Client: The target is an HTH luxR-type domain-containing protein from Erysipelotrichales. How can a nanobody cover the greasy parts of its helices while accommodating the charged groups among them?

Target: MLRMIHCGKTVKQENQEHRRVDLCVEKLSGREWDIIGAIAYGMSNREIAEKMIFTEGTIRNYLSIILEKLQLRDRTQLAIWYLQSGAKLQPTY

Starting nanobody: EVQLVESGGGLVQAGDSLRLSCTASGRTSSKYVDAWFRQAPGKEREFVSVIFSSTGGTDYADSVRGRFSISADSAKNTVYLQMNSLKPEDTAVYYCAVFEFKFRDGEVAPFPEVHWGQGTQVTVSS

Predicted complex (target, then binder):
Amino acid sequence: MLRMIHCGKTVKQENQEHRRVDLCVEKLSGREWDIIGAIAYGMSNREIAEKMIFTEGTIRNYLSIILEKLQLRDRTQLAIWYLQSGAKLQPTY
Amino acid sequence: EVQLVESGGGLVQAGDSLRLSCTASGRTSSKYVDAWFRQAPGKEREFVSVIFSSTGGTDYADSVRGRFSISADSAKNTVYLQMNSLKPEDTAVYYCAVFEFKFRDGEVAPFPEVHWGQGTQVTVSS
Repeated sequence: MLRMIHCGKTVKQENQEHRRVDLCVEKLSGREWDIIGAIAYGMSNREIAEKMIFTEGTIRNYLSIILEKLQLRDRTQLAIWYLQSGAKLQPTY
Repeated sequence: EVQLVESGGGLVQAGDSLRLSCTASGRTSSKYVDAWFRQAPGKEREFVSVIFSSTGGTDYADSVRGRFSISADSAKNTVYLQMNSLKPEDTAVYYCAVFEFKFRDGEVAPFPEVHWGQGTQVTVSS
């Protein structure tokens, strides 16, 4: 599983994003994690930019980088990915 | 508080179809995500399907893609999982889940609160 170069690289893979995501998660910064969580909330780029004191353009650039790192298609896939991660990490009741 | 009631589980033969329902009450947020998870004996709970209330977008685990379909009836506060072409490996307790997003002052991205149903058993015999 030496796939560290695949973050941001085109790979002919089916919907096995879960495994690739595991390899790339260690390279996400705290700021990138904050943006991912905000997107899963349904915040617009404008709302995120206001909260983090950035421009919308800056948030758009972050989103592009995050999607490339995680090999995800769009905002919807990113939100699903986040929810799956949270469900695995939360205590069961 | 959110309460979830699942129904529609049962014993079926391989190749059969089954439809699960999950009715929610007590939602406190307009920003939420409905999902199905399942847990087979001796395994960890795994993702099955999701539907986003805001966009209607859906997604599925690879093992069920093309066979299962998630849908929602917002007027009834009910989410459905249509399961076609069932296989013995689909045998599990199926749980519906709701991820509610609540904002706290000063937070950029608070954790979603997850609520689980009691689970409904689906058993697929060969």

Consultant: Covering nonpolar surface usually helps, while a buried charge needs a partner. Every structure and outcome here comes from computational prediction, not an assay. Numbering is sequential along each chain, with no antibody scheme. The starting design, our first reference, has no reliably predicted placement on the target.

Client: Classify S54R in CDR2: affinity-enhancing, affinity-reducing or neutral?

Consultant: Enhancing, by prediction. With serine there is no dependable pose. Arginine lies against the target's Y41, hydrogen-bonds to its G42 backbone and forms a salt bridge with its E47. A long side chain probably gives the loop an anchor. This variant becomes the reference.

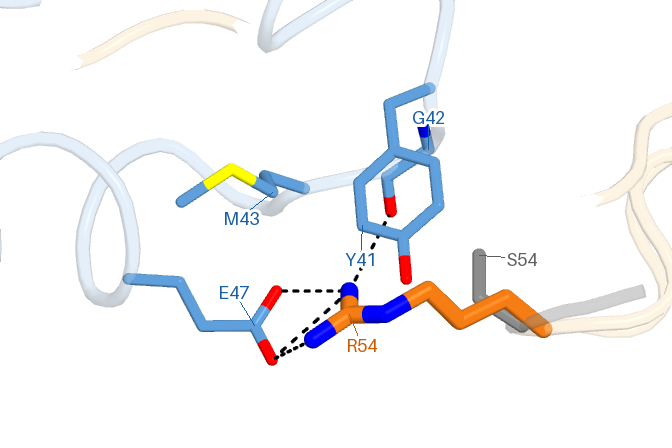
S54R beside target Y41, G42, M43 and E47, with the old side chain gray, the new one orange and target residues blue. Dashes in these pictures mark polar contacts in a single prediction; the text goes by what most predictions agree on, which may be fewer bonds.

Client: Is V108L in CDR3 expected to enhance or reduce affinity?

Consultant: It is expected to do neither. Valine touches the target's K51 and M52, whereas leucine touches its G37 and Y41, apparently an even trade. We keep valine.

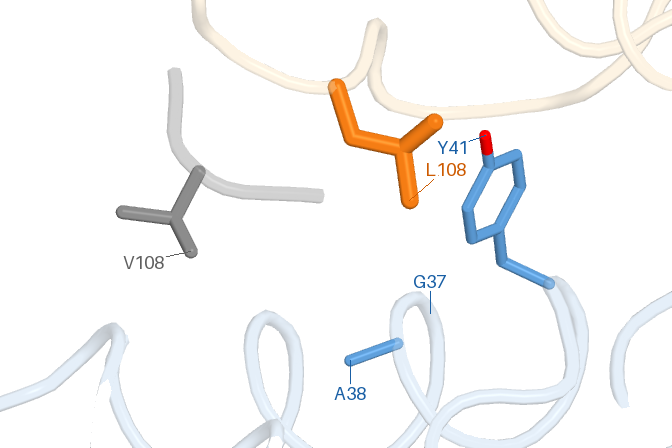
V108L with target G37, A38 and Y41.

Client: Does K31T in CDR1 make the association less stable?

Consultant: No, predicted stability is about the same. Both side chains rest on the target's Y41. Threonine adds a hydrogen bond to it, but an exposed bond may gain little over bonding to water. Lysine stays.

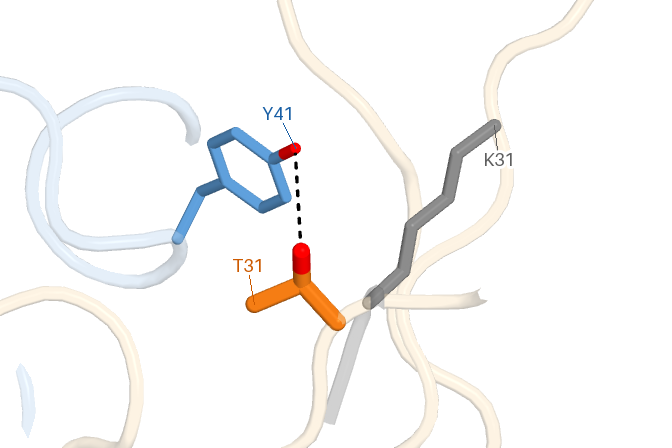
K31T with target Y41.

Client: How would you classify D59S in CDR2?

Consultant: As predicted to be neutral. Aspartate sits against the target's T76 and I80, while the smaller serine only grazes those and Q77. Neither the acid nor its packing seems to contribute much, and the reference stands.

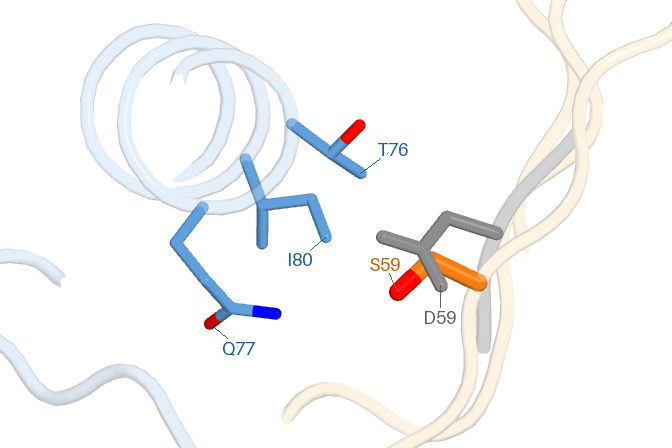
D59S with target T76, Q77 and I80.

Client: Should R54Y raise or lower affinity?

Consultant: Neither is expected. Tyrosine gives up the salt bridge to the target's E47 but lies on its Y41 and G42 and hydrogen-bonds to its A40 backbone. Binder D59 also pairs with target R73. I infer that reach and a backbone hydrogen bond matter more at 54 than charge. Arginine remains.

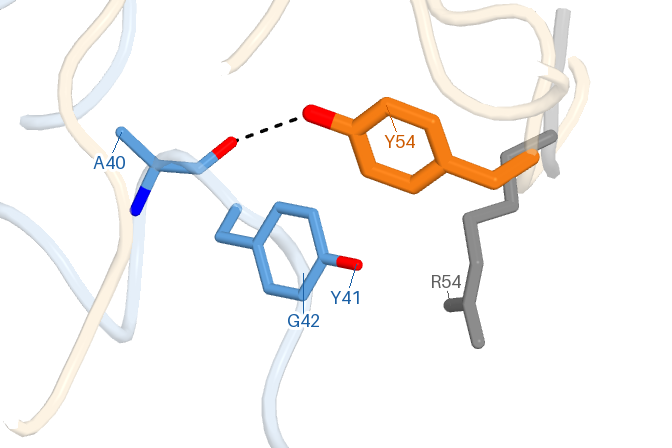
R54Y with target A40, Y41 and G42.

Client: Does D59K destabilize the association?

Consultant: No, the modelled association becomes more stable. Where aspartate touches the target's T76 and I80, lysine hydrogen-bonds to T76 and lies along it and A79. The pose shifts, and binder framework residues R45 and F47 gain backbone hydrogen bonds with target Q84. Since serine makes no difference, lysine's reach or positive charge probably matters beyond removing the acid. The reference is now S54R+D59K.

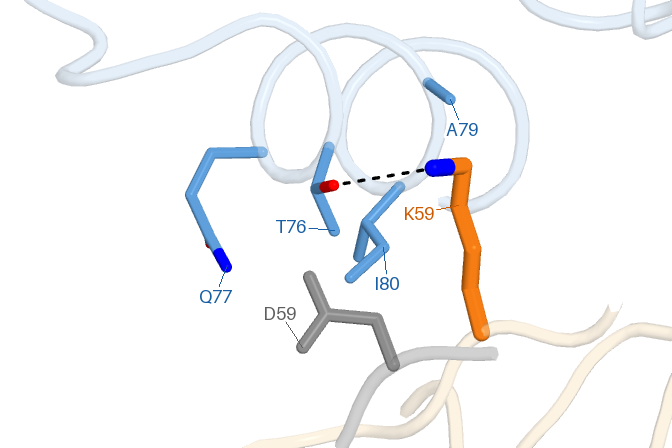
D59K with target T76, Q77, A79 and I80.

Client: Which class does V33P in CDR1 fall into?

Consultant: Strongly affinity-reducing, in the prediction. Proline touches the target's Y41, as valine does, but binder K31 leaves that ring, and binder R54 loses its hold on target G42 and M43. Proline restricts the backbone and lacks an amide hydrogen, so it may distort the neighboring loops. Valine stays.

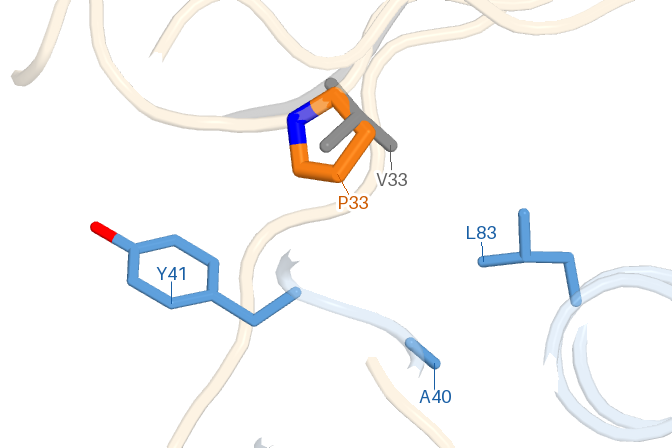
V33P with target A40, Y41 and L83.

Client: On this reference, is V108L expected to be enhancing or reducing?

Consultant: Expected to be neither. Valine now just brushes the target's D34 and G37. Leucine settles more closely on G37, evidently too little to matter, and is not adopted.

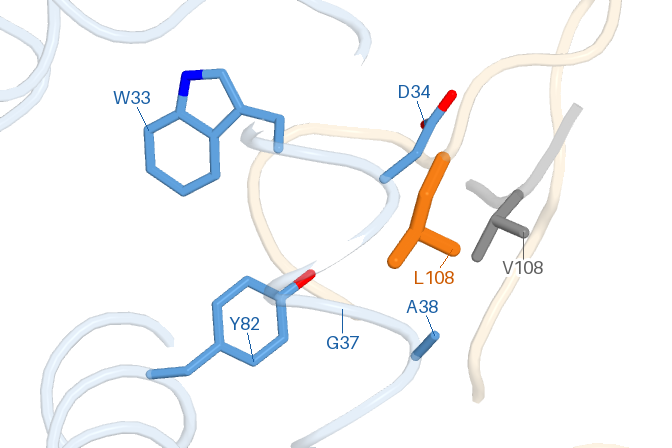
V108L with target W33, D34, G37, A38 and Y82.

Client: Does F99I in CDR3 loosen the complex?

Consultant: No, computed stability hardly moves. Phenylalanine and isoleucine both meet the target's L83, suggesting that this spot needs hydrophobic bulk without requiring a ring. The reference keeps F99.

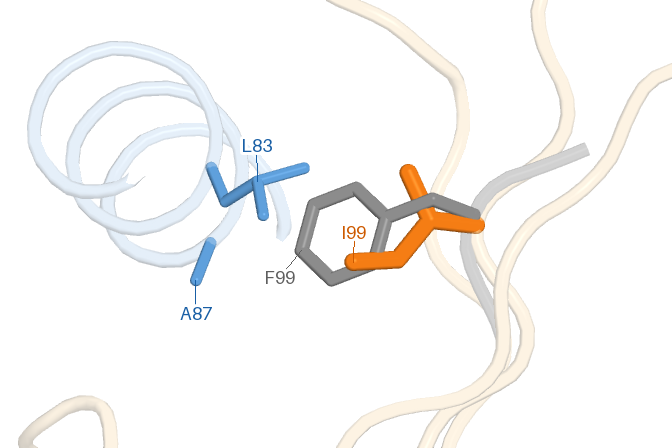
F99I with target L83 and A87.

Client: And how do you classify V108I?

Consultant: Neutral, as modelled. Isoleucine replaces valine's glancing contacts with packing against the target's D34, K51 and M52. Three aliphatic residues fare alike here, so the position looks peripheral. We stay with valine.

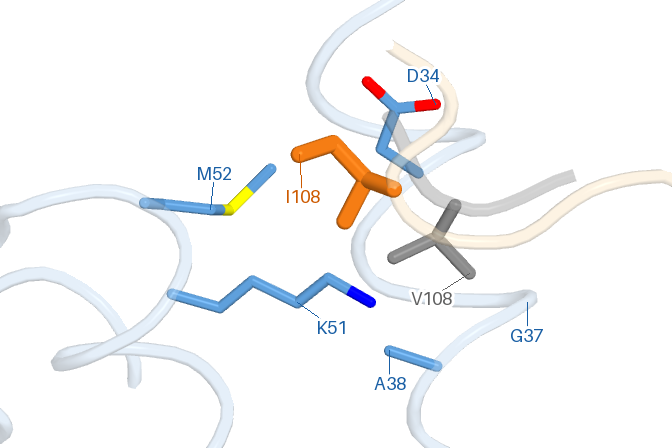
V108I with target D34, G37, A38, K51 and M52.

Client: Which way is V114T in CDR3 expected to move affinity?

Consultant: It is expected to reduce it. Threonine keeps valine's contact with the target's Q90, but binder F47 loses its backbone bond to target Q84, and binder K59 leaves target A79. Swapping a methyl for a hydroxyl may unsettle the loop's base, though the local contacts don't explain it. Valine is retained.

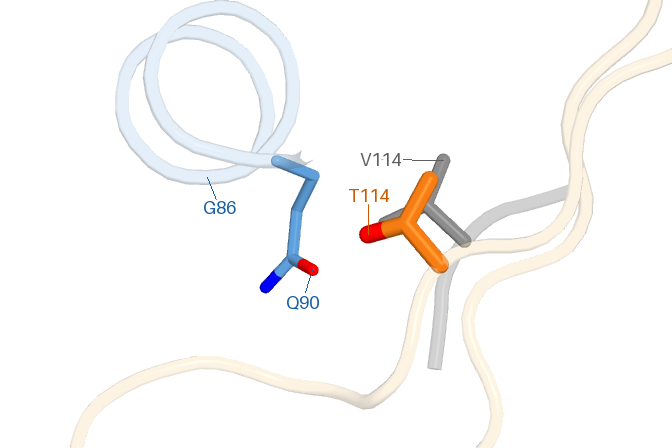
V114T with target G86 and Q90.

Client: Is the association less stable with F101K in CDR3?

Consultant: Yes, it is predicted to be far less stable. Phenylalanine nestles among the target's A40, Y41 and Y82, and with lysine no reliable pose remains. A flexible, charged chain is presumably a poor substitute in that largely nonpolar niche. We keep the ring.

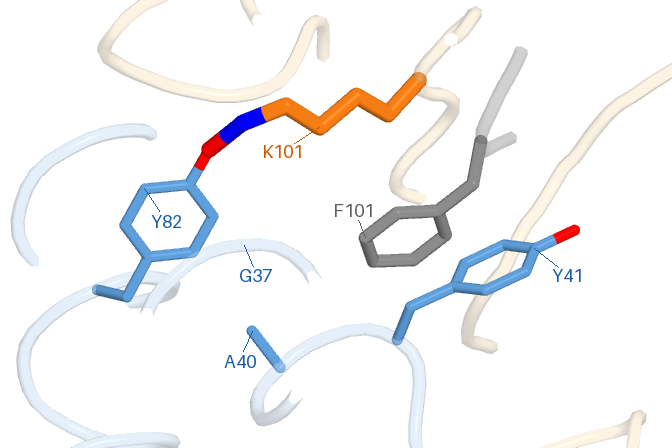
F101K with target G37, A40, Y41 and Y82.

Client: What is the class for F101R?

Consultant: Affinity-reducing by prediction, though less severely than lysine. Arginine still lies on the target's Y41, but loses A40 and Y82 and brings its positive charge near target K51. Its flat guanidinium may partly imitate a ring, while lost packing and repulsion probably count against it. F101 stays.

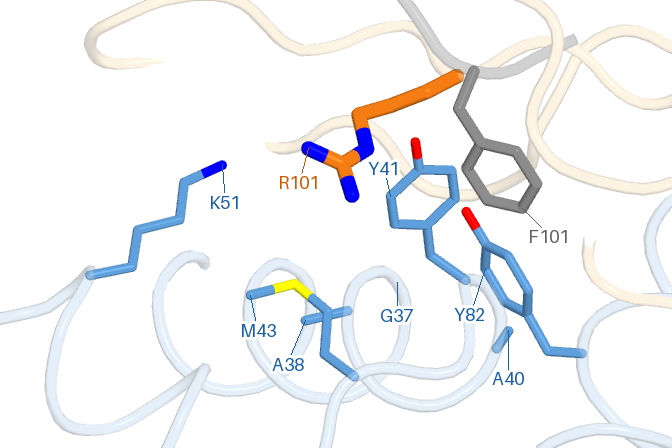
F101R with target G37, A38, A40, Y41, M43, K51 and Y82.

Client: Is P112A in CDR3 expected to enhance or reduce affinity?

Consultant: Expected to enhance it. Proline leans on the target's Y82 and makes a backbone hydrogen bond with its Q90. Alanine's backbone bonds to both, plausibly because it has the amide hydrogen that proline lacks. Binder P110 loses its own bond to Y82, while binder F37 and F47 gain contact with target L83. The reference becomes S54R+D59K+P112A.

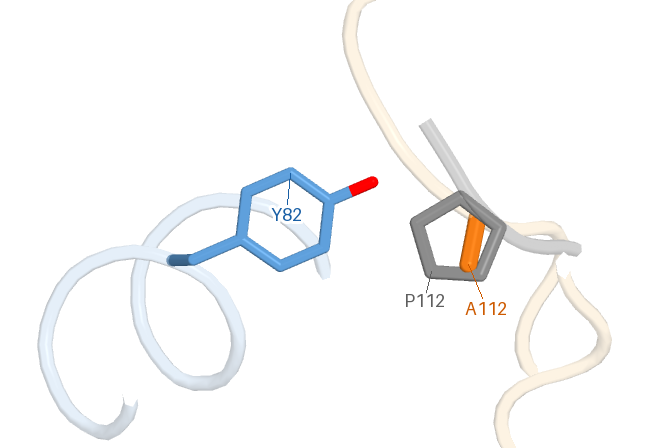
P112A with target Y82.

Client: With that reference, does V33P make the association less stable?

Consultant: Yes, much less stable in the model. Valine rests on the target's Y41, whereas the proline variant has no trustworthy pose. A large loss in both backgrounds supports a backbone problem, and valine remains.

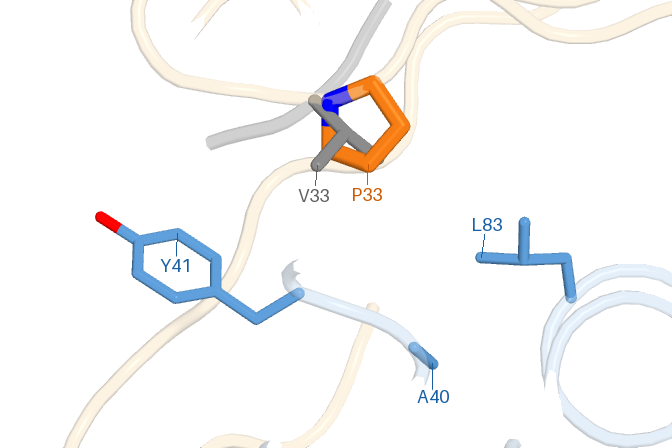
V33P with target A40, Y41 and L83.

Client: How does E113K in CDR3 classify?

Consultant: As enhancing predicted affinity. Both glutamate and lysine merely skim the target's Q90, so direct contact doesn't explain it. Nearby, binder P110 regains its backbone bond to target Y82, binder A112 packs against that ring, and binder F111 reaches target W81. Binder D62 loses a salt bridge with target R73, but the charge reversal may seat CDR3 better. This change is kept.

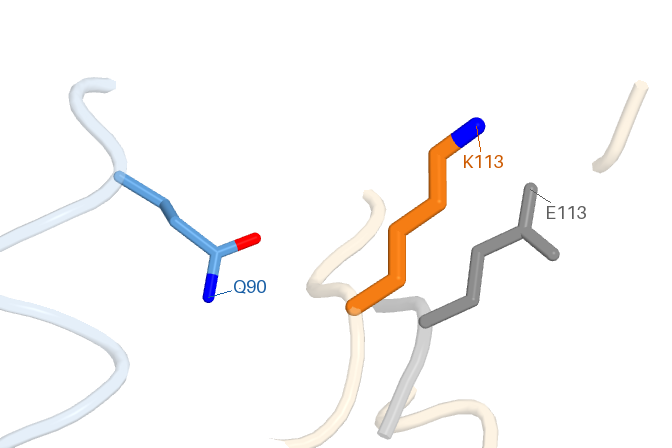
E113K with target Q90.

Client: Which design is best overall?

Consultant: S54R+D59K+P112A+E113K, which has a confidently modelled interface and is predicted to bind far better than the start.

Final nanobody: EVQLVESGGGLVQAGDSLRLSCTASGRTSSKYVDAWFRQAPGKEREFVSVIFSRTGGTKYADSVRGRFSISADSAKNTVYLQMNSLKPEDTAVYYCAVFEFKFRDGEVAPFAKVHWGQGTQVTVSS

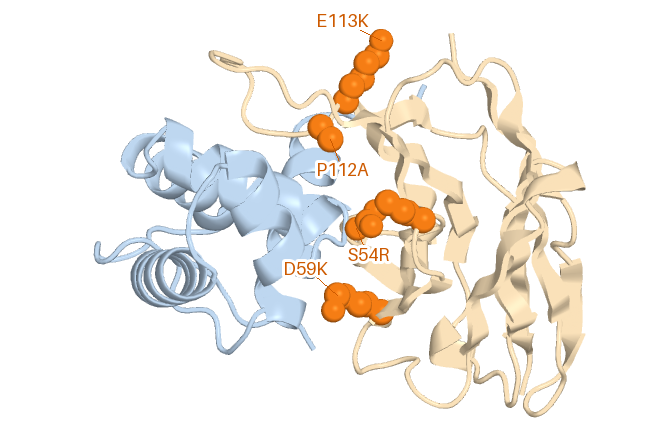
The final complex, target pale blue and binder pale orange, with side chains that differ from the start as orange spheres.

Client: So what does this target want from a binder?

Consultant: The predictions favor hydrophobic cover for its helices. Binder F101 fits among target G37, A40, Y41 and Y82, and binder V33 rests on Y41. Binder F52 and F103 also meet Y41, and F111 lies against target W33, W81 and Y82, though these three are untested. At binder 99, phenylalanine or isoleucine serves to cover target L83.

Around that core, they favor long hydrogen-bonding side chains: arginine or tyrosine at binder 54, near target Y41 and G42, and lysine at 59, against target T76. In CDR3 they prefer alanine at 112, with its backbone free to bond to target Y82, lysine at 113 and valine at 114. The substitutions tried at binder 31 and 108 matter little. The predictions argue against proline at binder 33, positive charge at 101 and threonine at 114.